# Designing an antibody against a YlbF family regulator

How can antibody loops grip a helical surface that mixes charged, polar and greasy side chains? Burying hydrocarbon is favorable, but polar groups stripped of water need new partners. The target here is a YlbF family regulator from Latilactobacillus fuchuensis, and the binder is an antibody Fv.

Target sequence: MIIDDNLLAIETQLAQLFQTIRQGTVYQCYQTTKQIVADDPALQQQIADFTRLRDRYAAIADYGEAAPGFMQVQTAVLKAKRALDLQPKIQAFKQAKTDLENLWGQISITIADSISTDIQVAAGNPFFEIDRRPHQR

Starting design: VH: EVQLVESGGGLVQPGGSLRLSCATSGYTANLGVFHWMRQAPGKGLEWVAGILIRYNLASHNQRFMDRFTISVDKSTSTAYMQMNSLRAEDTAVYYCARTVPLQPGIPYIVKYVWGQGTLVTVSS VL: DIQMTQSPSSLSASVGDRVTITCRASQDIEKYLNWYQQKPGKAPKLLIYYANKLQSGVPSRFSGSGSGTDYTLTISSLQPEDFATYYCQQYVSIKFTFGQGTKVEIK

Modelled complex:
Amino acid sequence: MIIDDNLLAIETQLAQLFQTIRQGTVYQCYQTTKQIVADDPALQQQIADFTRLRDRYAAIADYGEAAPGFMQVQTAVLKAKRALDLQPKIQAFKQAKTDLENLWGQISITIADSISTDIQVAAGNPFFEIDRRPHQR
Amino acid sequence: EVQLVESGGGLVQPGGSLRLSCATSGYTANLGVFHWMRQAPGKGLEWVAGILIRYNLASHNQRFMDRFTISVDKSTSTAYMQMNSLRAEDTAVYYCARTVPLQPGIPYIVKYVWGQGTLVTVSS
Amino acid sequence: DIQMTQSPSSLSASVGDRVTITCRASQDIEKYLNWYQQKPGKAPKLLIYYANKLQSGVPSRFSGSGSGTDYTLTISSLQPEDFATYYCQQYVSIKFTFGQGTKVEIK
Repeated sequence: MIIDDNLLAIETQLAQLFQTIRQGTVYQCYQTTKQIVADDPALQQQIADFTRLRDRYAAIADYGEAAPGFMQVQTAVLKAKRALDLQPKIQAFKQAKTDLENLWGQISITIADSISTDIQVAAGNPFFEIDRRPHQR
Repeated sequence: EVQLVESGGGLVQPGGSLRLSCATSGYTANLGVFHWMRQAPGKGLEWVAGILIRYNLASHNQRFMDRFTISVDKSTSTAYMQMNSLRAEDTAVYYCARTVPLQPGIPYIVKYVWGQGTLVTVSS
Repeated sequence: DIQMTQSPSSLSASVGDRVTITCRASQDIEKYLNWYQQKPGKAPKLLIYYANKLQSGVPSRFSGSGSGTDYTLTISSLQPEDFATYYCQQYVSIKFTFGQGTKVEIK
């Protein structure tokens, strides 16, 4: 079973890759910062408050400035988002998430380059990213 | 070879303060975690605090109720622990530990290295 | 908090014996488990990390196994220098917790 043997070998290597990522500081920092945010009740309340404002804005966004209170809701959403983004635990979580996404991106580019340099790695548009570069030269 | 050296221990009266230091030699990366642990005479190991170095984000054991504060100076690769309102039950050997690369040149895979400890004695 | 229960608390063994120490976590720790050896007056020495990975410079008679909540340290043929106290420690969380220790003594 040639196909079965190749698939098993690929799955074994993927398991080793995941095991390696899980042993690394980048993955562990992401999990740790995520848990620190989840464990802060005041911060969770602040996130919930922002979410309610964002949802209110989304409900009136199609009407724009014609909606009663549009500018007030828009200003409130932006103010709440800025306040949330300044929280140290949120800043740490966002940076740790970016670090993990960058690691995943580097791995994905390395795999693609090992097969062919014309394989695009999805970073936003998965099929037609013209500015993809090997290892981001 | 990466080494951690704790210092700042000593004899202090109840209610007093000490500042412990943990200096790293042989490695200066800003990614990873410093921890403080302690071991009272004849007792097991207990975690006191940890700090995510890159993010300057600390986590403290609530059992100590803000009396102990971990910090880090990235430029000197040194962790600190400020210990206030010390009690007799805080008498212990205090160890630091940190992540270091498993292999040189591969900073993403890490292990923990421990220092040799510094003794803190709290008695009248 | 994640509780680590280590057994036995102590054991007596002879040189050449096979020794097994177990560690149970109160929840899944996803193989984020270290084993340490500690001798009196010394810092803990890392033996095994990530449940089953042997630290550089540690003799191959030491091995680790397990997943989920149940983990085991094995010494295949006990040597005179192996008489010490052994600790397990989880690091799935930044809030480390340790087993209470297992003292391995000369029979």

Residues are numbered sequentially along each chain, not by an antibody convention. The complexes are computer models, and every binding outcome is a prediction drawn from them, not a measurement.

## 1. Light-chain V92K

Problem: Light-chain Val92, in CDR-L3, has no steady target contact. Is V92K a predicted upgrade over the starting design?

Solution: Yes, it's an upgrade, and it becomes the running best. Lys92 makes no steady contact either, so the contacts don't explain the gain.

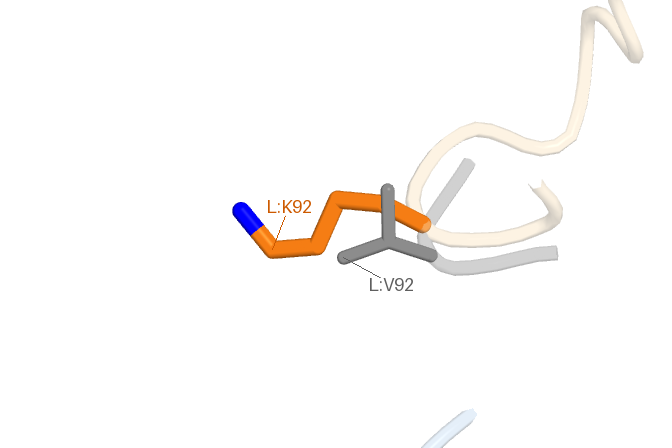
Light-chain V92K, with no target residue near enough to draw; close-ups show old side chains in gray, new ones in orange and target residues in blue. Here and below, any dashes link polar atoms that lie close in one sampled model; only those that persist from model to model count as bonds in the text.

## 2. Heavy-chain Y55R

Problem: Heavy-chain Tyr55, in CDR-H2, packs against target Cys29, Ala92, Gln95 and Ala96 and hydrogen-bonds to Asp99. Does the Y55R candidate retain less predicted affinity than the running best?

Solution: Yes, far less, and it is dropped. The model cannot place the binder confidently. Arginine could pair with aspartate, but probably replaces a flat ring poorly among these small, nonpolar side chains.

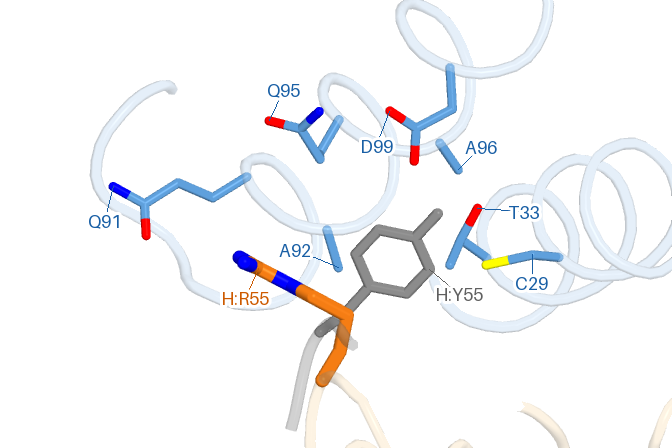
Heavy-chain Y55R near target Cys29, Ala92, Gln95, Ala96 and Asp99.

## 3. Heavy-chain L31N and light-chain K53N

Problem: Heavy-chain Leu31 rests on target Thr25, and light-chain Lys53 grazes target Gln23. Do L31N and K53N leave predicted affinity unchanged?

Solution: No, it actually increases, and both edits join the running best. Each asparagine only brushes the same partner, but target Arg22 gains a backbone hydrogen bond with light-chain Glu30 and another bond with light-chain Tyr50. These may explain the gain, which neither edit can claim alone.

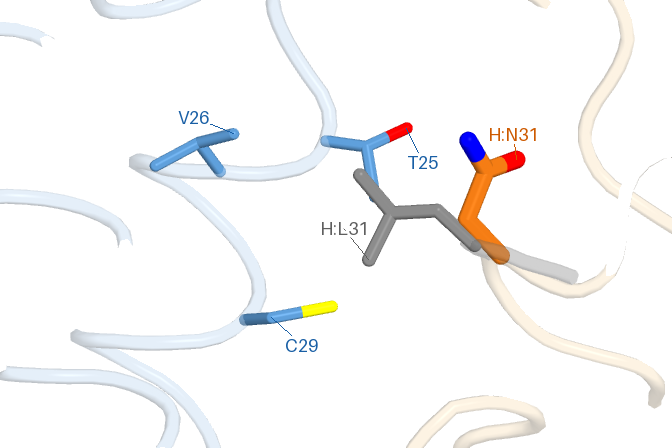
Heavy-chain L31N near target Thr25, Val26 and Cys29.

## 4. Heavy-chain G32R and Y108F

Problem: Heavy-chain Gly32 skims target Thr25. Heavy-chain Tyr108 packs against target Thr20, Ile21, Gly24 and Leu103 and hydrogen-bonds to the Ile21 backbone. Are G32R and Y108F expected to increase affinity?

Solution: No; a decrease is expected, so neither stays. Arg32 finds no steady partner. Phe108 keeps Leu103 and forms a backbone-to-backbone bond with Gly24, but loses Thr20 and Ile21. The missing hydroxyl may matter, though either edit could be responsible.

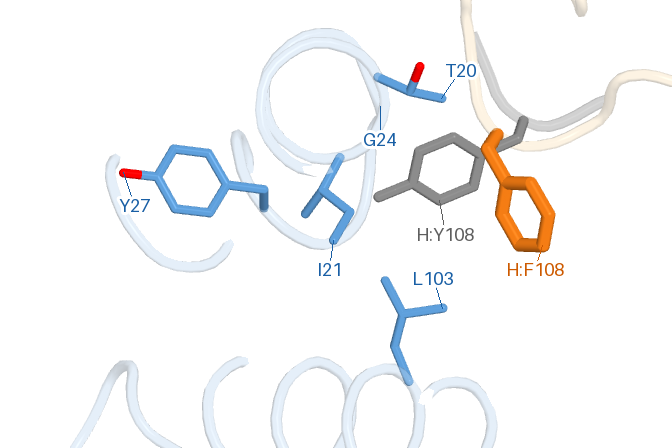
Heavy-chain Y108F near target Thr20, Ile21, Gly24 and Leu103.

## 5. Heavy-chain G32Y and light-chain N53D

Problem: Heavy-chain Gly32 and light-chain Asn53 lightly touch target Thr25 and Gln23, respectively. Are G32Y and N53D predicted to harm or help the complex?

Solution: They harm it badly and are discarded. Tyr32 makes no steady contact, and Asp53 still just grazes Gln23. Both recently gained bonds to target Arg22 vanish, as does heavy-chain Val110's backbone bond to Gln23. Added bulk or charge may shift the loops.

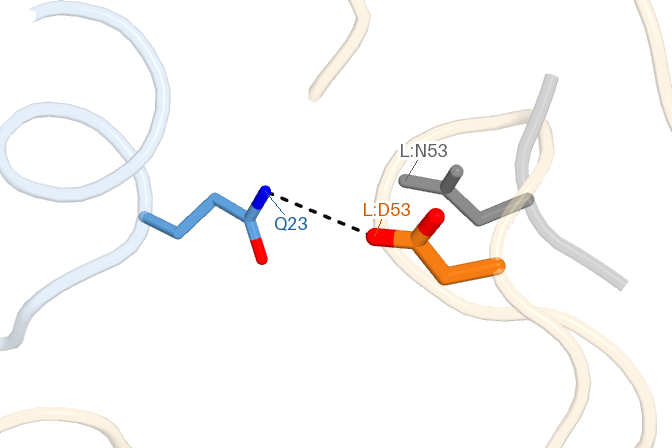
Light-chain N53D beside target Gln23.

## 6. Light-chain Y50P and Y91R

Problem: Light-chain Tyr50 hydrogen-bonds to target Gln19 and Arg22 and lies against Gln23. Light-chain Tyr91 brushes target Gln28. Are Y50P and Y91R a predicted upgrade?

Solution: No, they're a steep downgrade, and the running best stands. Pro50 makes only a backbone bond to Gln23, while Arg91 skims Arg22, Gln23 and Gln28. Heavy-chain Ile109 and Val110 lose contacts with Gln23, and light-chain Tyr32 leaves Gln28. Losing Tyr50's hydroxyl and placing positive charge near Arg22 could both contribute.

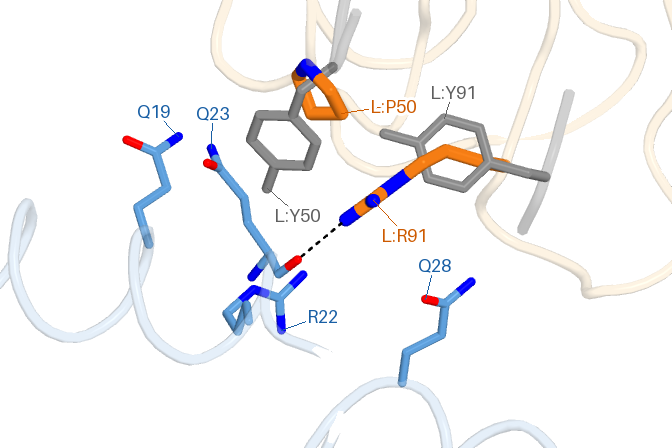
Light-chain Y50P and Y91R near target Gln19, Arg22, Gln23 and Gln28.

## 7. Heavy-chain Y55N and light-chain Y50N

Problem: Heavy-chain Tyr55 spans the target patch from Cys29 to Asp99, and light-chain Tyr50 engages target Gln19, Arg22 and Gln23. Does a candidate with Y55N and Y50N retain less predicted affinity?

Solution: Yes, much less, so it is set aside. No reliable binding arrangement emerges. Asparagine can hydrogen-bond but lacks tyrosine's reach and broad face, which may matter at either site.

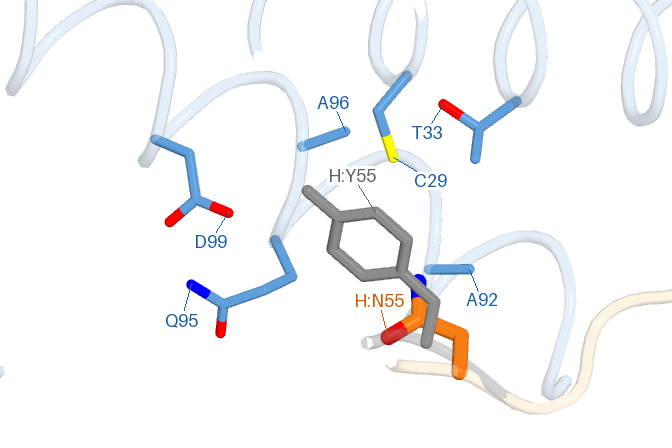
Heavy-chain Y55N near target Cys29, Ala92, Gln95, Ala96 and Asp99.

## 8. Heavy-chain G32W

Problem: Heavy-chain Gly32, with no side chain, scarcely reaches target Thr25. Does G32W leave predicted affinity intact?

Solution: No, it drops sharply, and glycine stays. Trp32 packs against target Thr25, Val26 and Cys29, but heavy-chain Ile109 and Val110 lose contacts with Gln23, and light-chain Glu30 loses its backbone bond with Arg22. Together with the arginine and tyrosine candidates, this suggests that bulk here disturbs the wider fit.

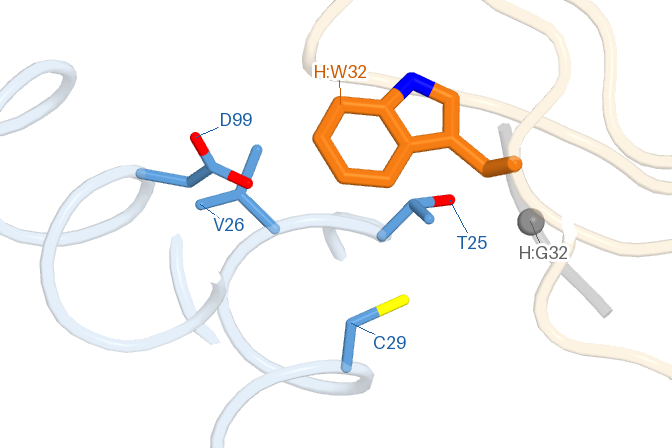
Heavy-chain G32W near target Thr25, Val26 and Cys29.

## 9. Light-chain Y32W

Problem: Light-chain Tyr32, in CDR-L1, packs against target Arg22 and Gln28 and hydrogen-bonds to the Arg22 backbone. Is Y32W expected to increase affinity?

Solution: No; a large decrease is expected, and tyrosine stays. Trp32 keeps the bond but packs against target Tyr27 and Gln31 instead. Light-chain Glu30 and Tyr50 each lose a hydrogen bond with Arg22, suggesting that the larger ring unsettles this network.

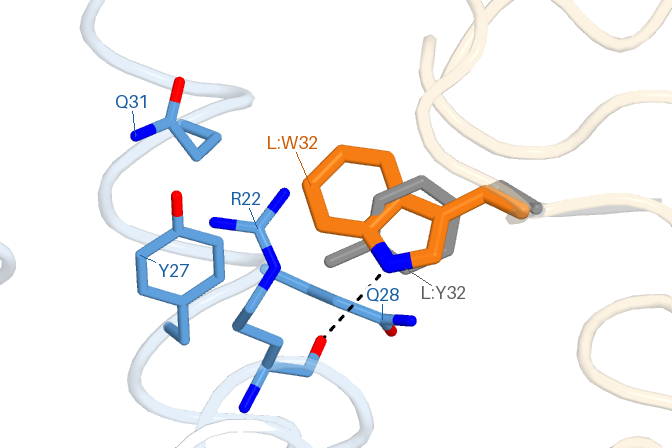
Light-chain Y32W near target Arg22, Tyr27, Gln28 and Gln31.

## 10. Heavy-chain P107F and I109P

Problem: In CDR-H3, heavy-chain Pro107 has no steady target contact, while Ile109 rests on target Thr20 and Gln23. Are P107F and I109P predicted to be harmful or helpful?

Solution: Helpful, and both enter the running best. Phe107 packs against target Leu103, Gln106 and Ile107, and Pro109 keeps isoleucine's partners. Heavy-chain Ile106 also gains packing with Leu103, and heavy-chain Arg54 with Asp99. The ring plausibly buries greasy surface while proline steadies the loop, but their effects aren't separated.

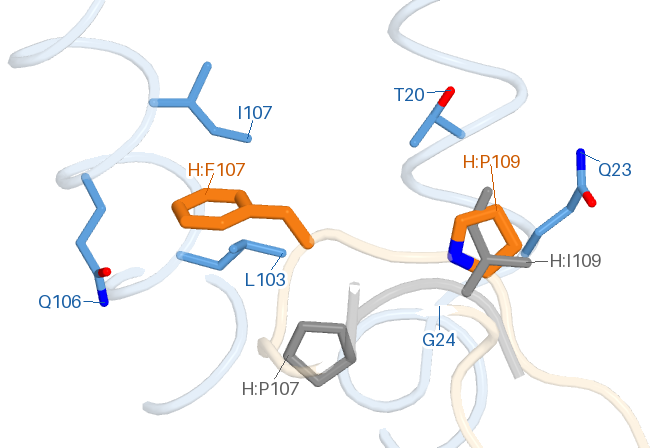
Heavy-chain P107F and I109P near target Thr20, Gln23, Leu103, Gln106 and Ile107.

## 11. Heavy-chain Y55N

Problem: Heavy-chain Tyr55 still contacts target Cys29, Ala92, Gln95, Ala96 and Asp99. Is Y55N alone a predicted upgrade?

Solution: No, it's a major downgrade and is rejected. The binder's placement again becomes uncertain. This edit suffices to do the damage, probably because a short amide cannot both fill the patch and reach Asp99.

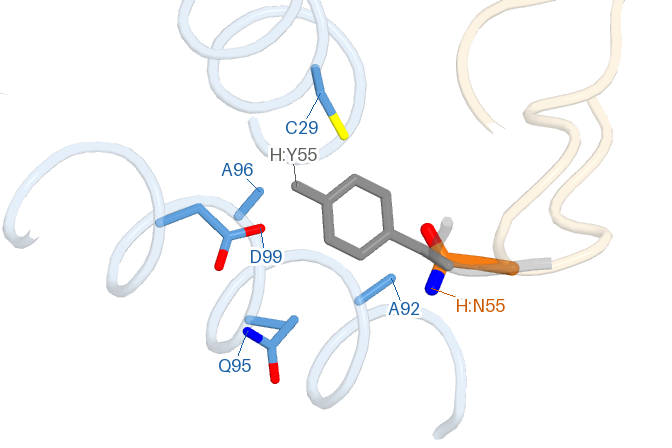
Heavy-chain Y55N near target Cys29, Ala92, Gln95, Ala96 and Asp99.

## 12. Heavy-chain L57D and P109Q

Problem: Heavy-chain Leu57 packs against target Ile36, Lys89 and Ala92, and heavy-chain Pro109 against target Thr20 and Gln23. Does a candidate with L57D and P109Q retain less predicted affinity?

Solution: Yes, far less, and neither edit is kept. Asp57 loses Lys89 and Gln109 loses Gln23. Heavy-chain Asn31, Arg54 and Ile106 also lose packing, while new contacts include a salt bridge from light-chain Lys95 to target Asp39. Burying charge against Ile36 and Ala92 may be costly, as may loosening CDR-H3.

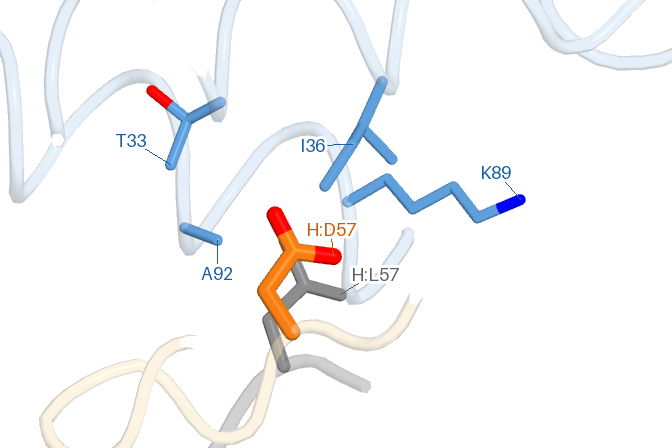
Heavy-chain L57D near target Ile36, Lys89 and Ala92.

## 13. Heavy-chain Y55F and P109Y

Problem: Heavy-chain Tyr55 bonds to target Asp99 from its patch around Ala92, and heavy-chain Pro109 lies on target Thr20 and Gln23. Do Y55F and P109Y leave predicted affinity intact?

Solution: No, it drops, so the running best stands. Phe55 packs against target Cys29, Thr33, Ala92 and Gln95 but lacks the Asp99 bond. Tyr109 keeps both partners and adds a hydrogen bond to Thr20, while packing elsewhere rearranges. Losing either the hydroxyl or proline's rigidity could explain the decline.

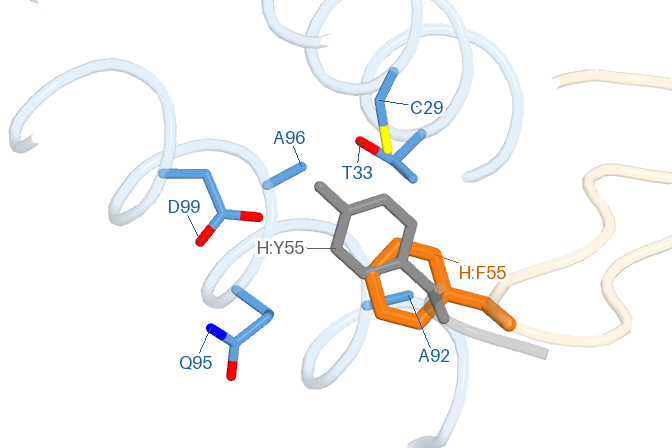
Heavy-chain Y55F near target Cys29, Thr33, Ala92, Gln95 and Asp99.

## 14. Heavy-chain N31F and light-chain Y91P

Problem: Heavy-chain Asn31 now rests on target Thr25, and light-chain Tyr91 grazes target Gln28. Are N31F and Y91P expected to increase affinity?

Solution: No; a decrease is expected, and both are dropped. Phe31 touches Thr25 and adds Val26, while Pro91 has no steady contact. Proline might distort CDR-L3, but the contacts leave the cause unclear.

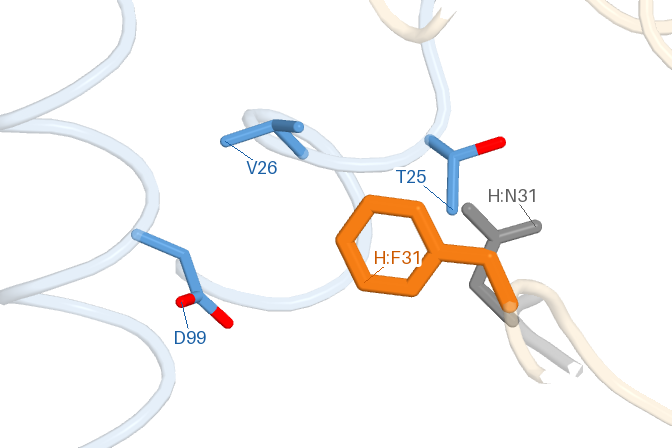
Heavy-chain N31F near target Thr25 and Val26.

## 15. Light-chain E30Q

Problem: Light-chain Glu30 forms a salt bridge with target Arg22. Is E30Q predicted to be harmful or helpful?

Solution: Neither; it is roughly neutral, and Glu30 stays. Gln30 only brushes Arg22, so the salt bridge seems to add little, perhaps because water competes for both charges.

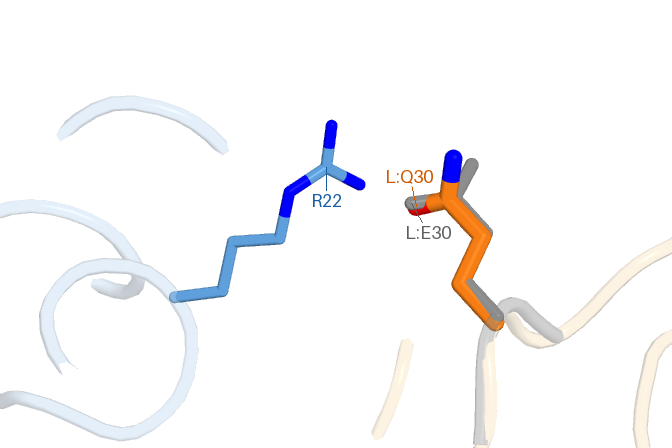
Light-chain E30Q beside target Arg22.

## The overall best design

Candidate 10 is the overall best, carrying heavy-chain L31N, P107F and I109P and light-chain K53N and V92K. Its interface is confidently modelled, and its predicted binding is far better than the starting design's.

Final sequence: VH: EVQLVESGGGLVQPGGSLRLSCATSGYTANNGVFHWMRQAPGKGLEWVAGILIRYNLASHNQRFMDRFTISVDKSTSTAYMQMNSLRAEDTAVYYCARTVPLQPGIFYPVKYVWGQGTLVTVSS VL: DIQMTQSPSSLSASVGDRVTITCRASQDIEKYLNWYQQKPGKAPKLLIYYANNLQSGVPSRFSGSGSGTDYTLTISSLQPEDFATYYCQQYKSIKFTFGQGTKVEIK

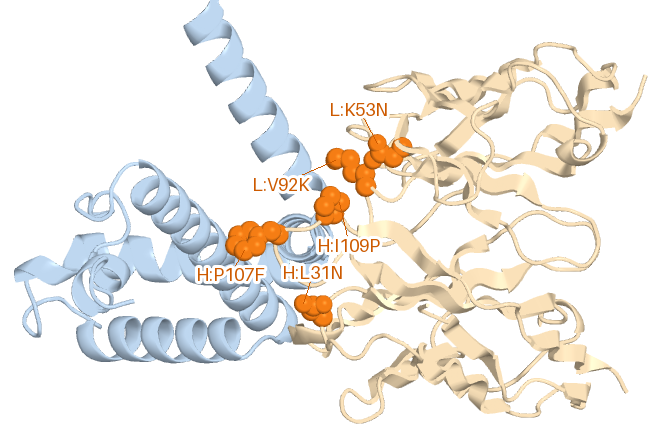
The final complex, with the target in pale blue, the binder in pale orange and side chains that differ from the start as orange spheres.

## What this target wants

The predictions favor tyrosine at heavy-chain 55, with its ring against target Cys29, Ala92, Gln95 and Ala96 and its hydroxyl at Asp99. Beside it, the best design pairs heavy-chain Arg54 with Asp99 and sets heavy-chain Leu57 against Ile36. In CDR-H3, the favored combination is Phe107 over target Leu103 and Ile107, Pro109 against Thr20 and Gln23, and a retained Tyr108.

Around target Arg22 and Gln23, the models favor tyrosines at light-chain 32 and 50 for packing and hydrogen bonds, while the charge at light-chain 30 appears dispensable. Asparagines at heavy-chain 31 and light-chain 53 are favored as a pair, and lysine at light-chain 92 for reasons unknown.

The predictions argue against bulk at heavy-chain 32, tryptophan at light-chain 32, removing the ring at heavy-chain 55 and, less certainly, negative charge at heavy-chain 57. A new contact is a poor bargain when it disturbs those already in place.